Scientist: The binder covers a surface of strands and neighbouring loops on the sulfur carrier subunit of molybdopterin synthase, from an unclassified Chryseobacterium.

The target is: MKIKLNYYGKLTEITKKSSEKIDVEEMNVKSLKEKLGELYQSFRDITYQFAENNTMLEDKDVIQSEELDVFPPFSGG

The starting antibody Fv, numbered sequentially along each chain, is: VH: QVQLVQSGAEVKKPGSSVKVSCKASGYTFKKYFIHWVRQAPGQGLEWMGVILLKFKFIDYNQRFKGRVTITADESTSTAYMELSSLRSEDTAVYYCARALLRKDDKLYWGQGTLVTVSS VL: DIVMTQTPLSLSVTPGQPASISCRSSRSLLDSDGNNLLHWYLQKPGQSPQLLIYKASKLDIGVPDRFSGSGSGTDFTLKISRVEAEDVGVYYCSQVDPNSVTFGQGTKLEIK

Predicted complex (target, then binder):
Amino acid sequence: MKIKLNYYGKLTEITKKSSEKIDVEEMNVKSLKEKLGELYQSFRDITYQFAENNTMLEDKDVIQSEELDVFPPFSGG
Amino acid sequence: QVQLVQSGAEVKKPGSSVKVSCKASGYTFKKYFIHWVRQAPGQGLEWMGVILLKFKFIDYNQRFKGRVTITADESTSTAYMELSSLRSEDTAVYYCARALLRKDDKLYWGQGTLVTVSS
Amino acid sequence: DIVMTQTPLSLSVTPGQPASISCRSSRSLLDSDGNNLLHWYLQKPGQSPQLLIYKASKLDIGVPDRFSGSGSGTDFTLKISRVEAEDVGVYYCSQVDPNSVTFGQGTKLEIK
Repeated sequence: MKIKLNYYGKLTEITKKSSEKIDVEEMNVKSLKEKLGELYQSFRDITYQFAENNTMLEDKDVIQSEELDVFPPFSGG
Repeated sequence: QVQLVQSGAEVKKPGSSVKVSCKASGYTFKKYFIHWVRQAPGQGLEWMGVILLKFKFIDYNQRFKGRVTITADESTSTAYMELSSLRSEDTAVYYCARALLRKDDKLYWGQGTLVTVSS
Repeated sequence: DIVMTQTPLSLSVTPGQPASISCRSSRSLLDSDGNNLLHWYLQKPGQSPQLLIYKASKLDIGVPDRFSGSGSGTDFTLKISRVEAEDVGVYYCSQVDPNSVTFGQGTKLEIK
């Protein structure tokens, strides 16, 4: 299964790209975070979040869409 | 009908700060990006930063980092842009503009707020 | 950092004649779904910018069909088939990447 990820803010400095398609074995947030941590070591050390159709996903959630937005930690104003 | 209504014109002295408000109506405020863009007299458009309240996302143009603070208040559906340590070259019309995530990233603009910085 | 370059920076057009404005980006604006994320805005005198064309070629609601957009990747064109007095203003192309916005310098259209 492929999921398109759209990276926002400083996450693009880690990935060196604004978007990519990732192969996952299971369509859930936990598995996707494990995959990203394998692809990018920095993702292991930061808190980032997935959004699906403008809804924030939690670690326990199942992914139902083929496209997600990935937001960096809240940086404050 | 979607509207972005900004606060009125301001005259400021160098070294002071200004806070421009942008009140949104006609849509679910927290689900949209609010961008801030300025335009000096006779010049083009310059992006300053963005907030998306639903995901607590804020980002700034590095040219303004350290001087610009963008905030929002969901209860009043109002976004704010504060620019500190004002200089004469900060004289501009300041716009807020909204966009949706990803593929619907077109901008819809407020009326603008003139900020004049003079001694 | 994306650079957006518009040409010409100024146009003076006889009413009823066509006009053409080019926008070049330093990087491809084609997304992975095949959309060109390039938009055109018109700022009429004394007004805020208003959307004309989105995704390179799609007219916003209420925009007359004498406006058209074309191009892909890095090179884009806005055309007006017959310029009218209400078309006066400054035209901007723009892009978002990934959520920062870059504008072209603007093209001022005047009526001669």

Colleague: The structures and binding outcomes are all computed, and none has been measured.

Scientist: In CDR-L3, VL Pro98 rests against target Tyr7, Tyr8 and Thr12. Pro98Gly: keep or toss, binding-wise?

Colleague: Keep; predicted binding improves, making this the running best. Glycine only grazes target Tyr7, Tyr8 and Ser18, so added contact isn't the explanation. Removing the rigid ring may let the loop settle more comfortably.

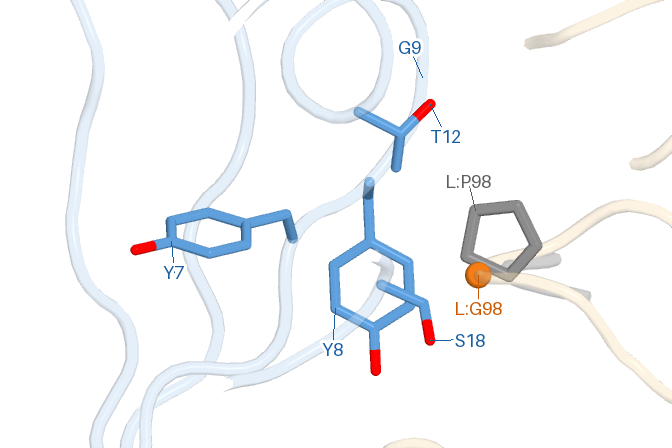
VL Pro98Gly, with the old side chain gray, the new residue orange, and target residues including Tyr7, Tyr8 and Thr12 blue. In every panel, a dashed line is a polar contact in that particular model; a bond that most other predictions lack is treated as absent in the text.

Scientist: Next door, VL Asp97 brushes target Ser18. Would you expect Asp97Val to loosen the binder's hold?

Colleague: No, the predicted hold is about the same, so aspartate stays. Valine leans on target Thr12 in a helix, apparently too small a contact to matter.

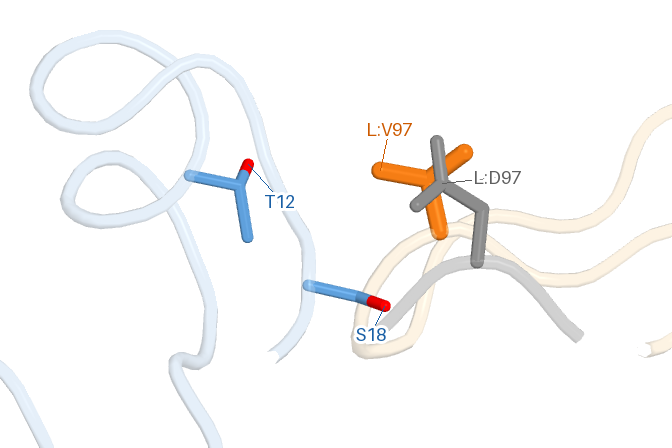
VL Asp97Val with target Thr12 and Ser18.

Scientist: In CDR-L1, VL Ser32 lightly touches target Lys4, Ser19 and Lys21. Is Ser32Ala likely to strengthen binding?

Colleague: Yes, that's the prediction, and it carries forward. Alanine fits against target Lys4, Ser19 and Glu20, and its backbone hydrogen-bonds to Ser19. Shedding the hydroxyl may let the loop approach this strand more closely.

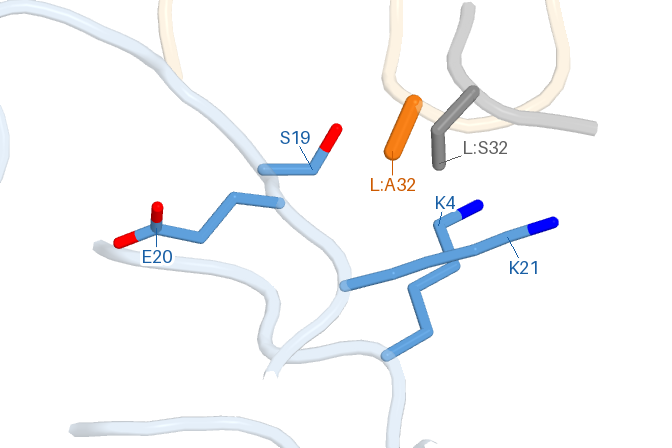
VL Ser32Ala with target Lys4, Ser19, Glu20 and Lys21.

Scientist: VL Asp33 forms salt bridges with target Lys4 and Lys21. Asp33Glu: keep or toss?

Colleague: Toss; modelled binding worsens. Glutamate retains the bridge to Lys4 but loses Lys21. The charge is identical, so the shorter aspartate probably places it better between the two lysines.

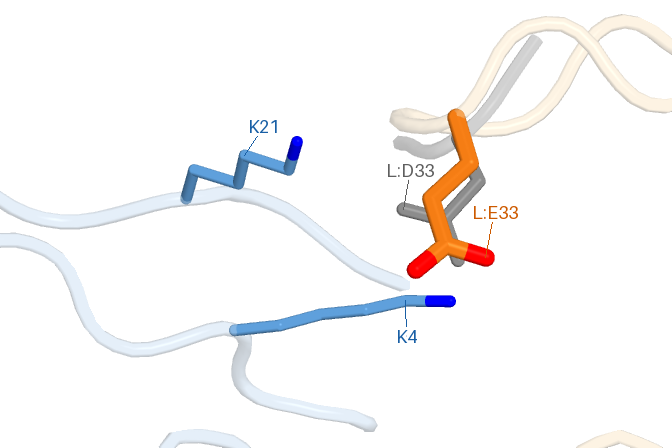
VL Asp33Glu with target Lys4 and Lys21.

Scientist: In CDR-H2, VH Phe57 nestles against target Tyr8, Gly9, Phe71 and Pro72. Would Phe57Thr loosen the hold?

Colleague: Yes, it's predicted to loosen, so phenylalanine stays. Threonine merely skims target Phe71 and Phe74, and VL Asn99 loses its packing against target Tyr8. A small polar side chain probably cannot cover this aromatic patch.

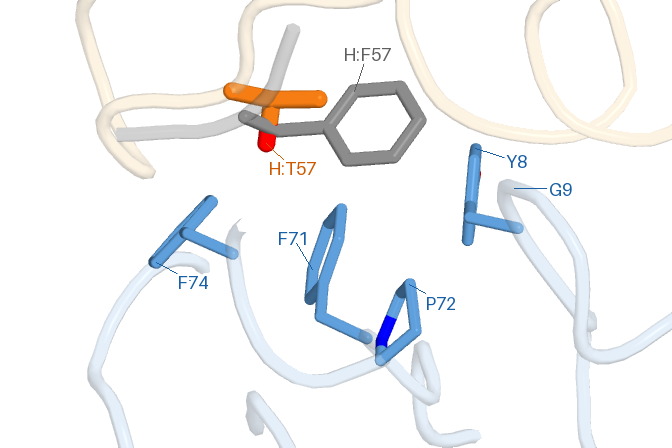
VH Phe57Thr with target Tyr8, Gly9, Phe71, Pro72 and Phe74.

Scientist: In CDR-H1, VH Lys31 just reaches target Asn54. Is Lys31Pro likely to strengthen binding?

Colleague: No, it's predicted to be roughly neutral and isn't adopted. Proline sits against target Asn54, but VH Lys54 loses its packing and hydrogen bond there. The gain and loss may cancel.

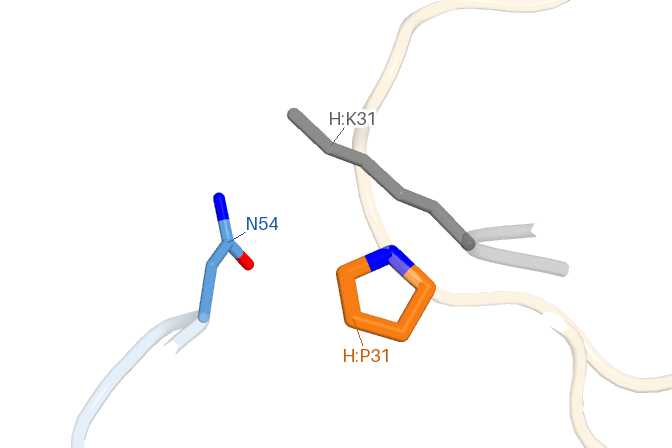
VH Lys31Pro with target Asn54.

Scientist: VL Asp33 pairs with target Lys4 and Lys21, while VL Gly98 grazes target Tyr7, Tyr8, Thr12 and Ser18. Asp33Trp/Gly98Asn: keep or toss?

Colleague: Toss; computed binding worsens sharply. Tryptophan lies against both lysines but cannot form salt bridges. Asparagine contacts target Tyr8 and hydrogen-bonds to the backbones of Tyr7 and Ser18. Lost charge pairing is a plausible cause, as is a disturbed CDR-L3, but this variant can't separate them.

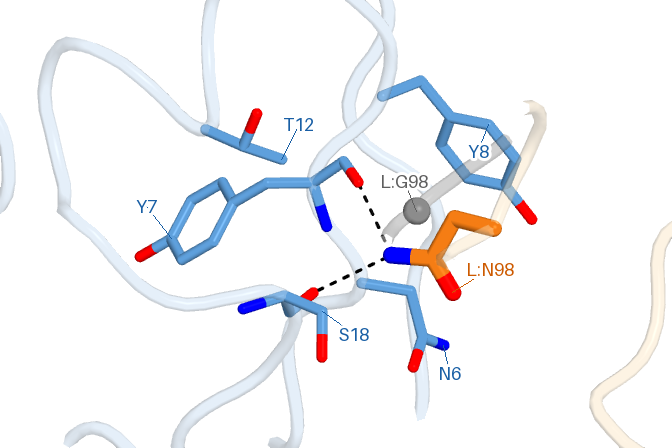
VL Gly98Asn with target Asn6, Tyr7, Tyr8, Thr12 and Ser18.

Scientist: VH Lys54 lies against target Asn54 and hydrogen-bonds to its backbone, while VL Asp97 brushes target Thr12, Lys17 and Ser18. Would you expect VH Lys54Asn/VL Asp97Tyr to loosen the hold?

Colleague: No, the predicted hold tightens, and both mutations join the running best. Tyrosine spreads across target Thr12, Lys17 and Ser18 and hydrogen-bonds to the Lys17 backbone. The new asparagine preserves the old lysine's hydrogen bond, while VH Arg102 in CDR-H3 loses its salt bridge to target Glu67. The ring's coverage may help, though neither mutation can be credited alone.

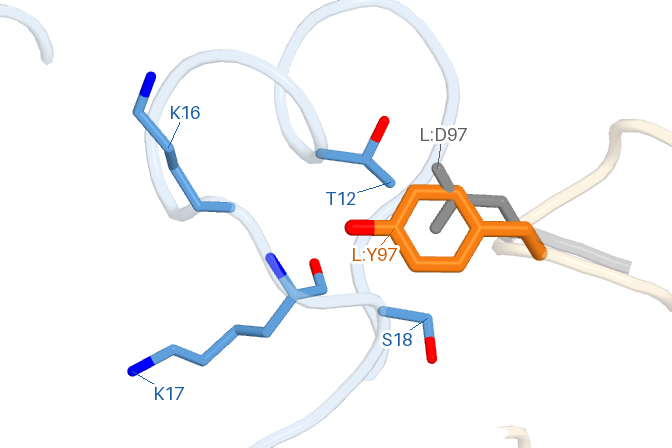
VL Asp97Tyr with target Thr12, Lys16, Lys17 and Ser18.

Scientist: In CDR-H2, VH Lys56 makes glancing contact with target Phe74. Is Lys56Asn likely to strengthen binding?

Colleague: No, little change is expected, so lysine stays. Asparagine sits more snugly against Phe74, but that loop contact seems to contribute little.

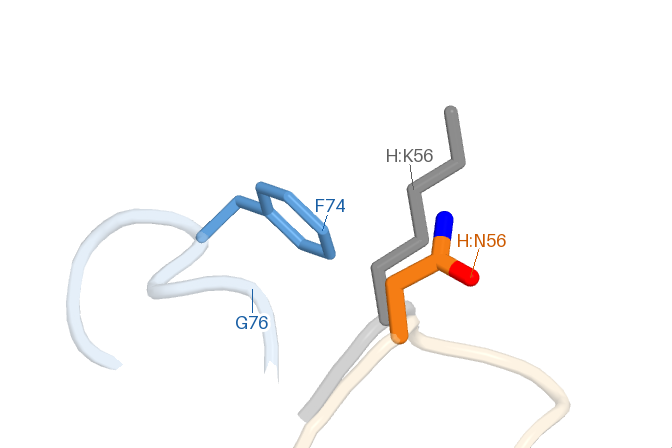
VH Lys56Asn with target Phe74 and Gly76.

Scientist: In CDR-L1, VL Asp31 forms a salt bridge with target Lys4, and VL Tyr97 in CDR-L3 covers target Thr12, Lys17 and Ser18. Asp31Tyr/Tyr97Ser: keep or toss?

Colleague: Toss; predicted binding is far weaker. VL Tyr31 meets target Lys17 and Ser18, giving up the salt bridge, while serine only grazes Thr12. VH Arg102 regains target Glu67, but VH Asn54 loses its hydrogen bond, and VH Phe57 and Leu101 lose packing against target Tyr8 and Asp69, respectively. Removing two anchors together may shift the whole binder.

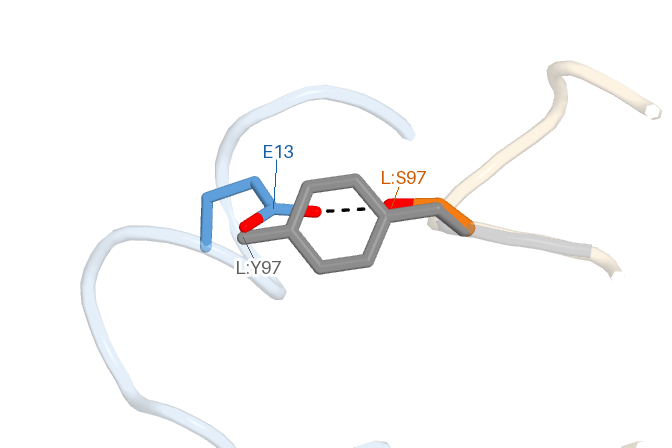
VL Tyr97Ser with target Glu13, the old binder laid onto the new pose.

Scientist: VH Lys31 still just reaches target Asn54. Would Lys31Leu loosen the hold?

Colleague: No, the modelled hold is essentially unchanged, and lysine remains. Leucine rests on that asparagine, and the bridge from VH Arg102 to target Glu67 returns. As with proline, closer contact here brings no clear benefit.

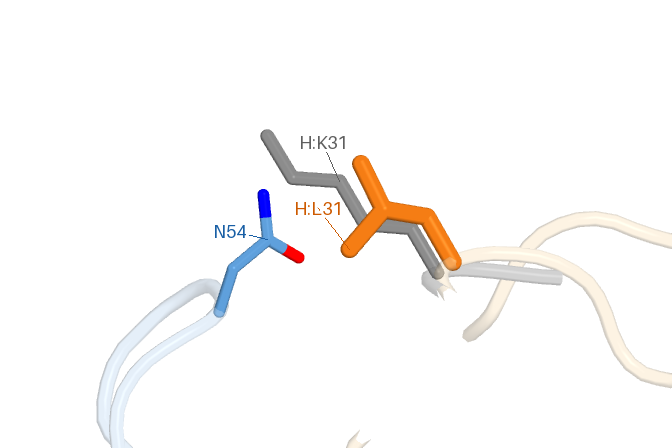
VH Lys31Leu with target Asn54.

Scientist: In CDR-L3, VL Asn99 contacts target Tyr8 and hydrogen-bonds to the Gly9 backbone. Is Asn99Ala likely to strengthen binding?

Colleague: Yes, stronger binding is predicted, and it's kept. Alanine only brushes Tyr8, but VL Gly98 now hydrogen-bonds to target Gly9, backbone to backbone. The smaller side chain may make room for that pairing. VH Arg102 also regains target Glu67, though that happens in variants that don't improve too.

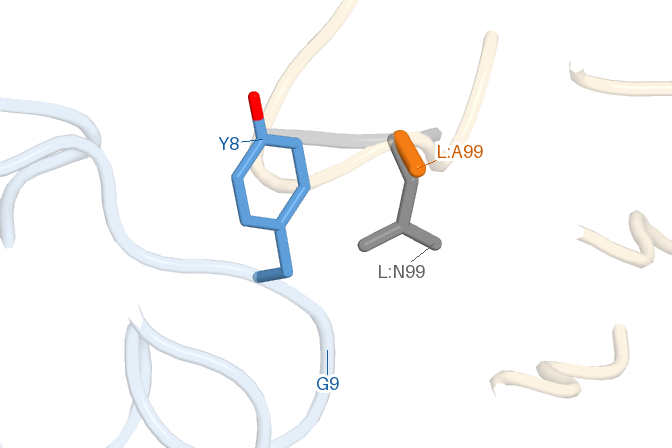
VL Asn99Ala with target Tyr8 and Gly9.

Scientist: Take VL Gly98, with that bond to target Gly9. Gly98Tyr: keep or toss?

Colleague: Toss; computed binding is much worse. The new tyrosine finds no stable contact, the bond disappears, and VL Tyr97 loses its hydrogen bond to target Lys17. The loop probably needs glycine's small size or flexibility to lie close.

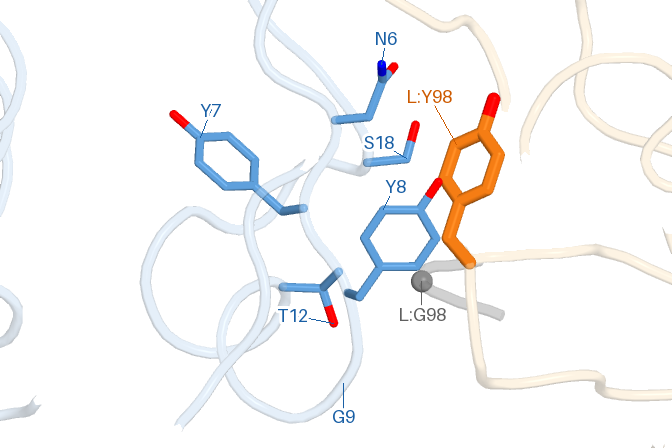
VL Gly98Tyr with target residues including Tyr7, Tyr8 and Gly9.

Scientist: In CDR-H2, VH Ile58 now has no lasting contact with the target. Would you expect Ile58Leu to loosen the hold?

Colleague: No, the predicted hold hardly changes, so isoleucine stays. Leucine reaches target Gly76, but that tail is probably too mobile to offer much grip.

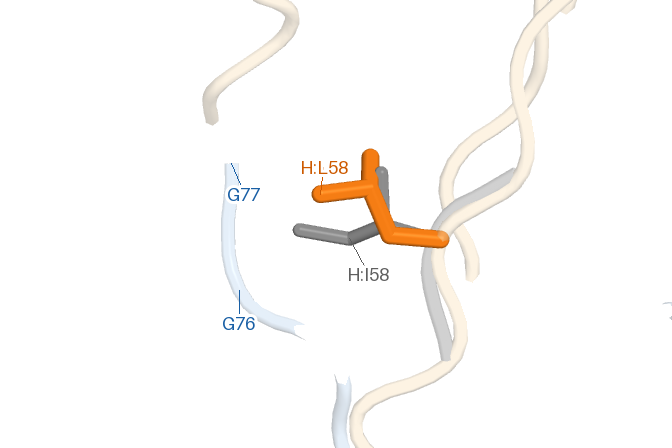
VH Ile58Leu with target Gly76 and Gly77.

Scientist: In CDR-L2, VL Leu59 sits clear of the target. Is Leu59Arg likely to strengthen binding?

Colleague: No, it's expected to be about neutral and is left out. Arginine doesn't engage the target either, presumably because it is too far away.

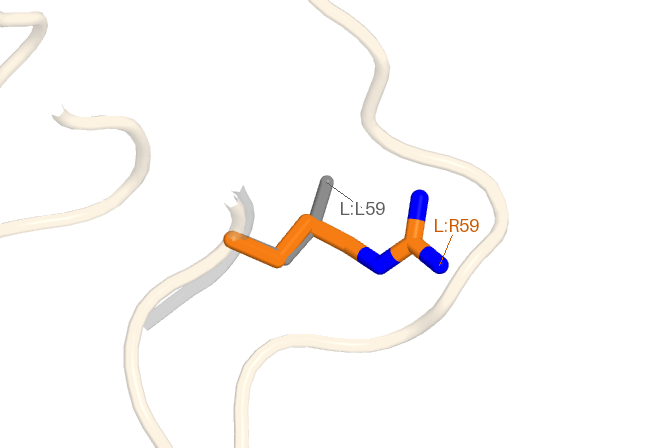
VL Leu59Arg, with no target residue close enough to draw.

Scientist: VH Lys56 now rests against target Phe74. Lys56Gly: keep or toss?

Colleague: Either; predicted binding is about the same, so the running best stands. Glycine only skims Phe74, again suggesting that this contact matters little.

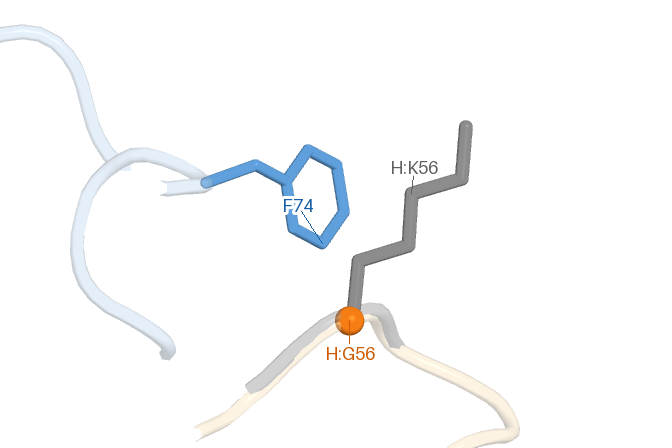
VH Lys56Gly with target Phe74.

Scientist: Which design comes out best overall?

Colleague: The one carrying VH Lys54Asn and VL Ser32Ala/Asp97Tyr/Pro98Gly/Asn99Ala. Its predicted binding is far better than the starting design's, and its interface is modelled with confidence.

Its sequence is: VH: QVQLVQSGAEVKKPGSSVKVSCKASGYTFKKYFIHWVRQAPGQGLEWMGVILLNFKFIDYNQRFKGRVTITADESTSTAYMELSSLRSEDTAVYYCARALLRKDDKLYWGQGTLVTVSS VL: DIVMTQTPLSLSVTPGQPASISCRSSRSLLDADGNNLLHWYLQKPGQSPQLLIYKASKLDIGVPDRFSGSGSGTDFTLKISRVEAEDVGVYYCSQVYGASVTFGQGTKLEIK

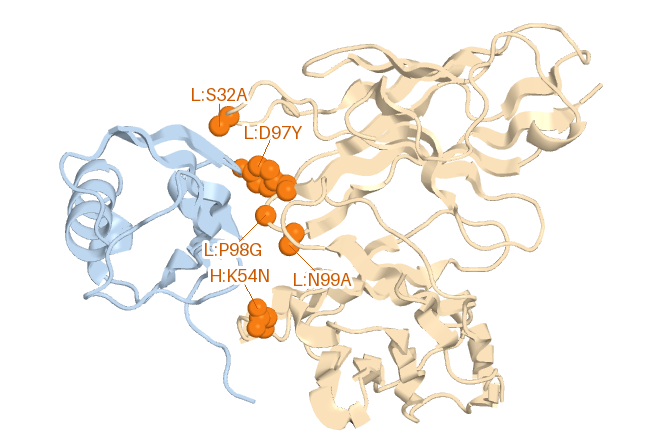
The whole final complex, with the target pale blue, the binder pale orange, and side chains that differ from the start as orange spheres.

Scientist: So what does this target want from a binder?

Colleague: The predictions favor aspartates at VL 31 and 33 facing target Lys4, with the one at 33 also reaching Lys21. They favor small residues where the backbones approach: alanine at VL 32 and 99, and glycine at VL 98. Tyrosine at VL 97 appears to suit target Thr12, Lys17 and Ser18, although the evidence for it, as for VL Asp31 and VH Asn54, comes from paired mutations.

On VH, they favor phenylalanine at 57 over target Tyr8 and Phe71. VH Phe33, Leu52, Phe55 and Leu101 also cover that patch, and VH Arg102 pairs with target Glu67 and Asp69, but no variant tests those five. Extra contact at VH 31, 56 or 58 brings little. The changes to avoid are lengthening VL Asp33, trading the VH Phe57 ring for a small polar group, putting bulk at VL 98 and, probably, removing the negative charges that face the target's lysines.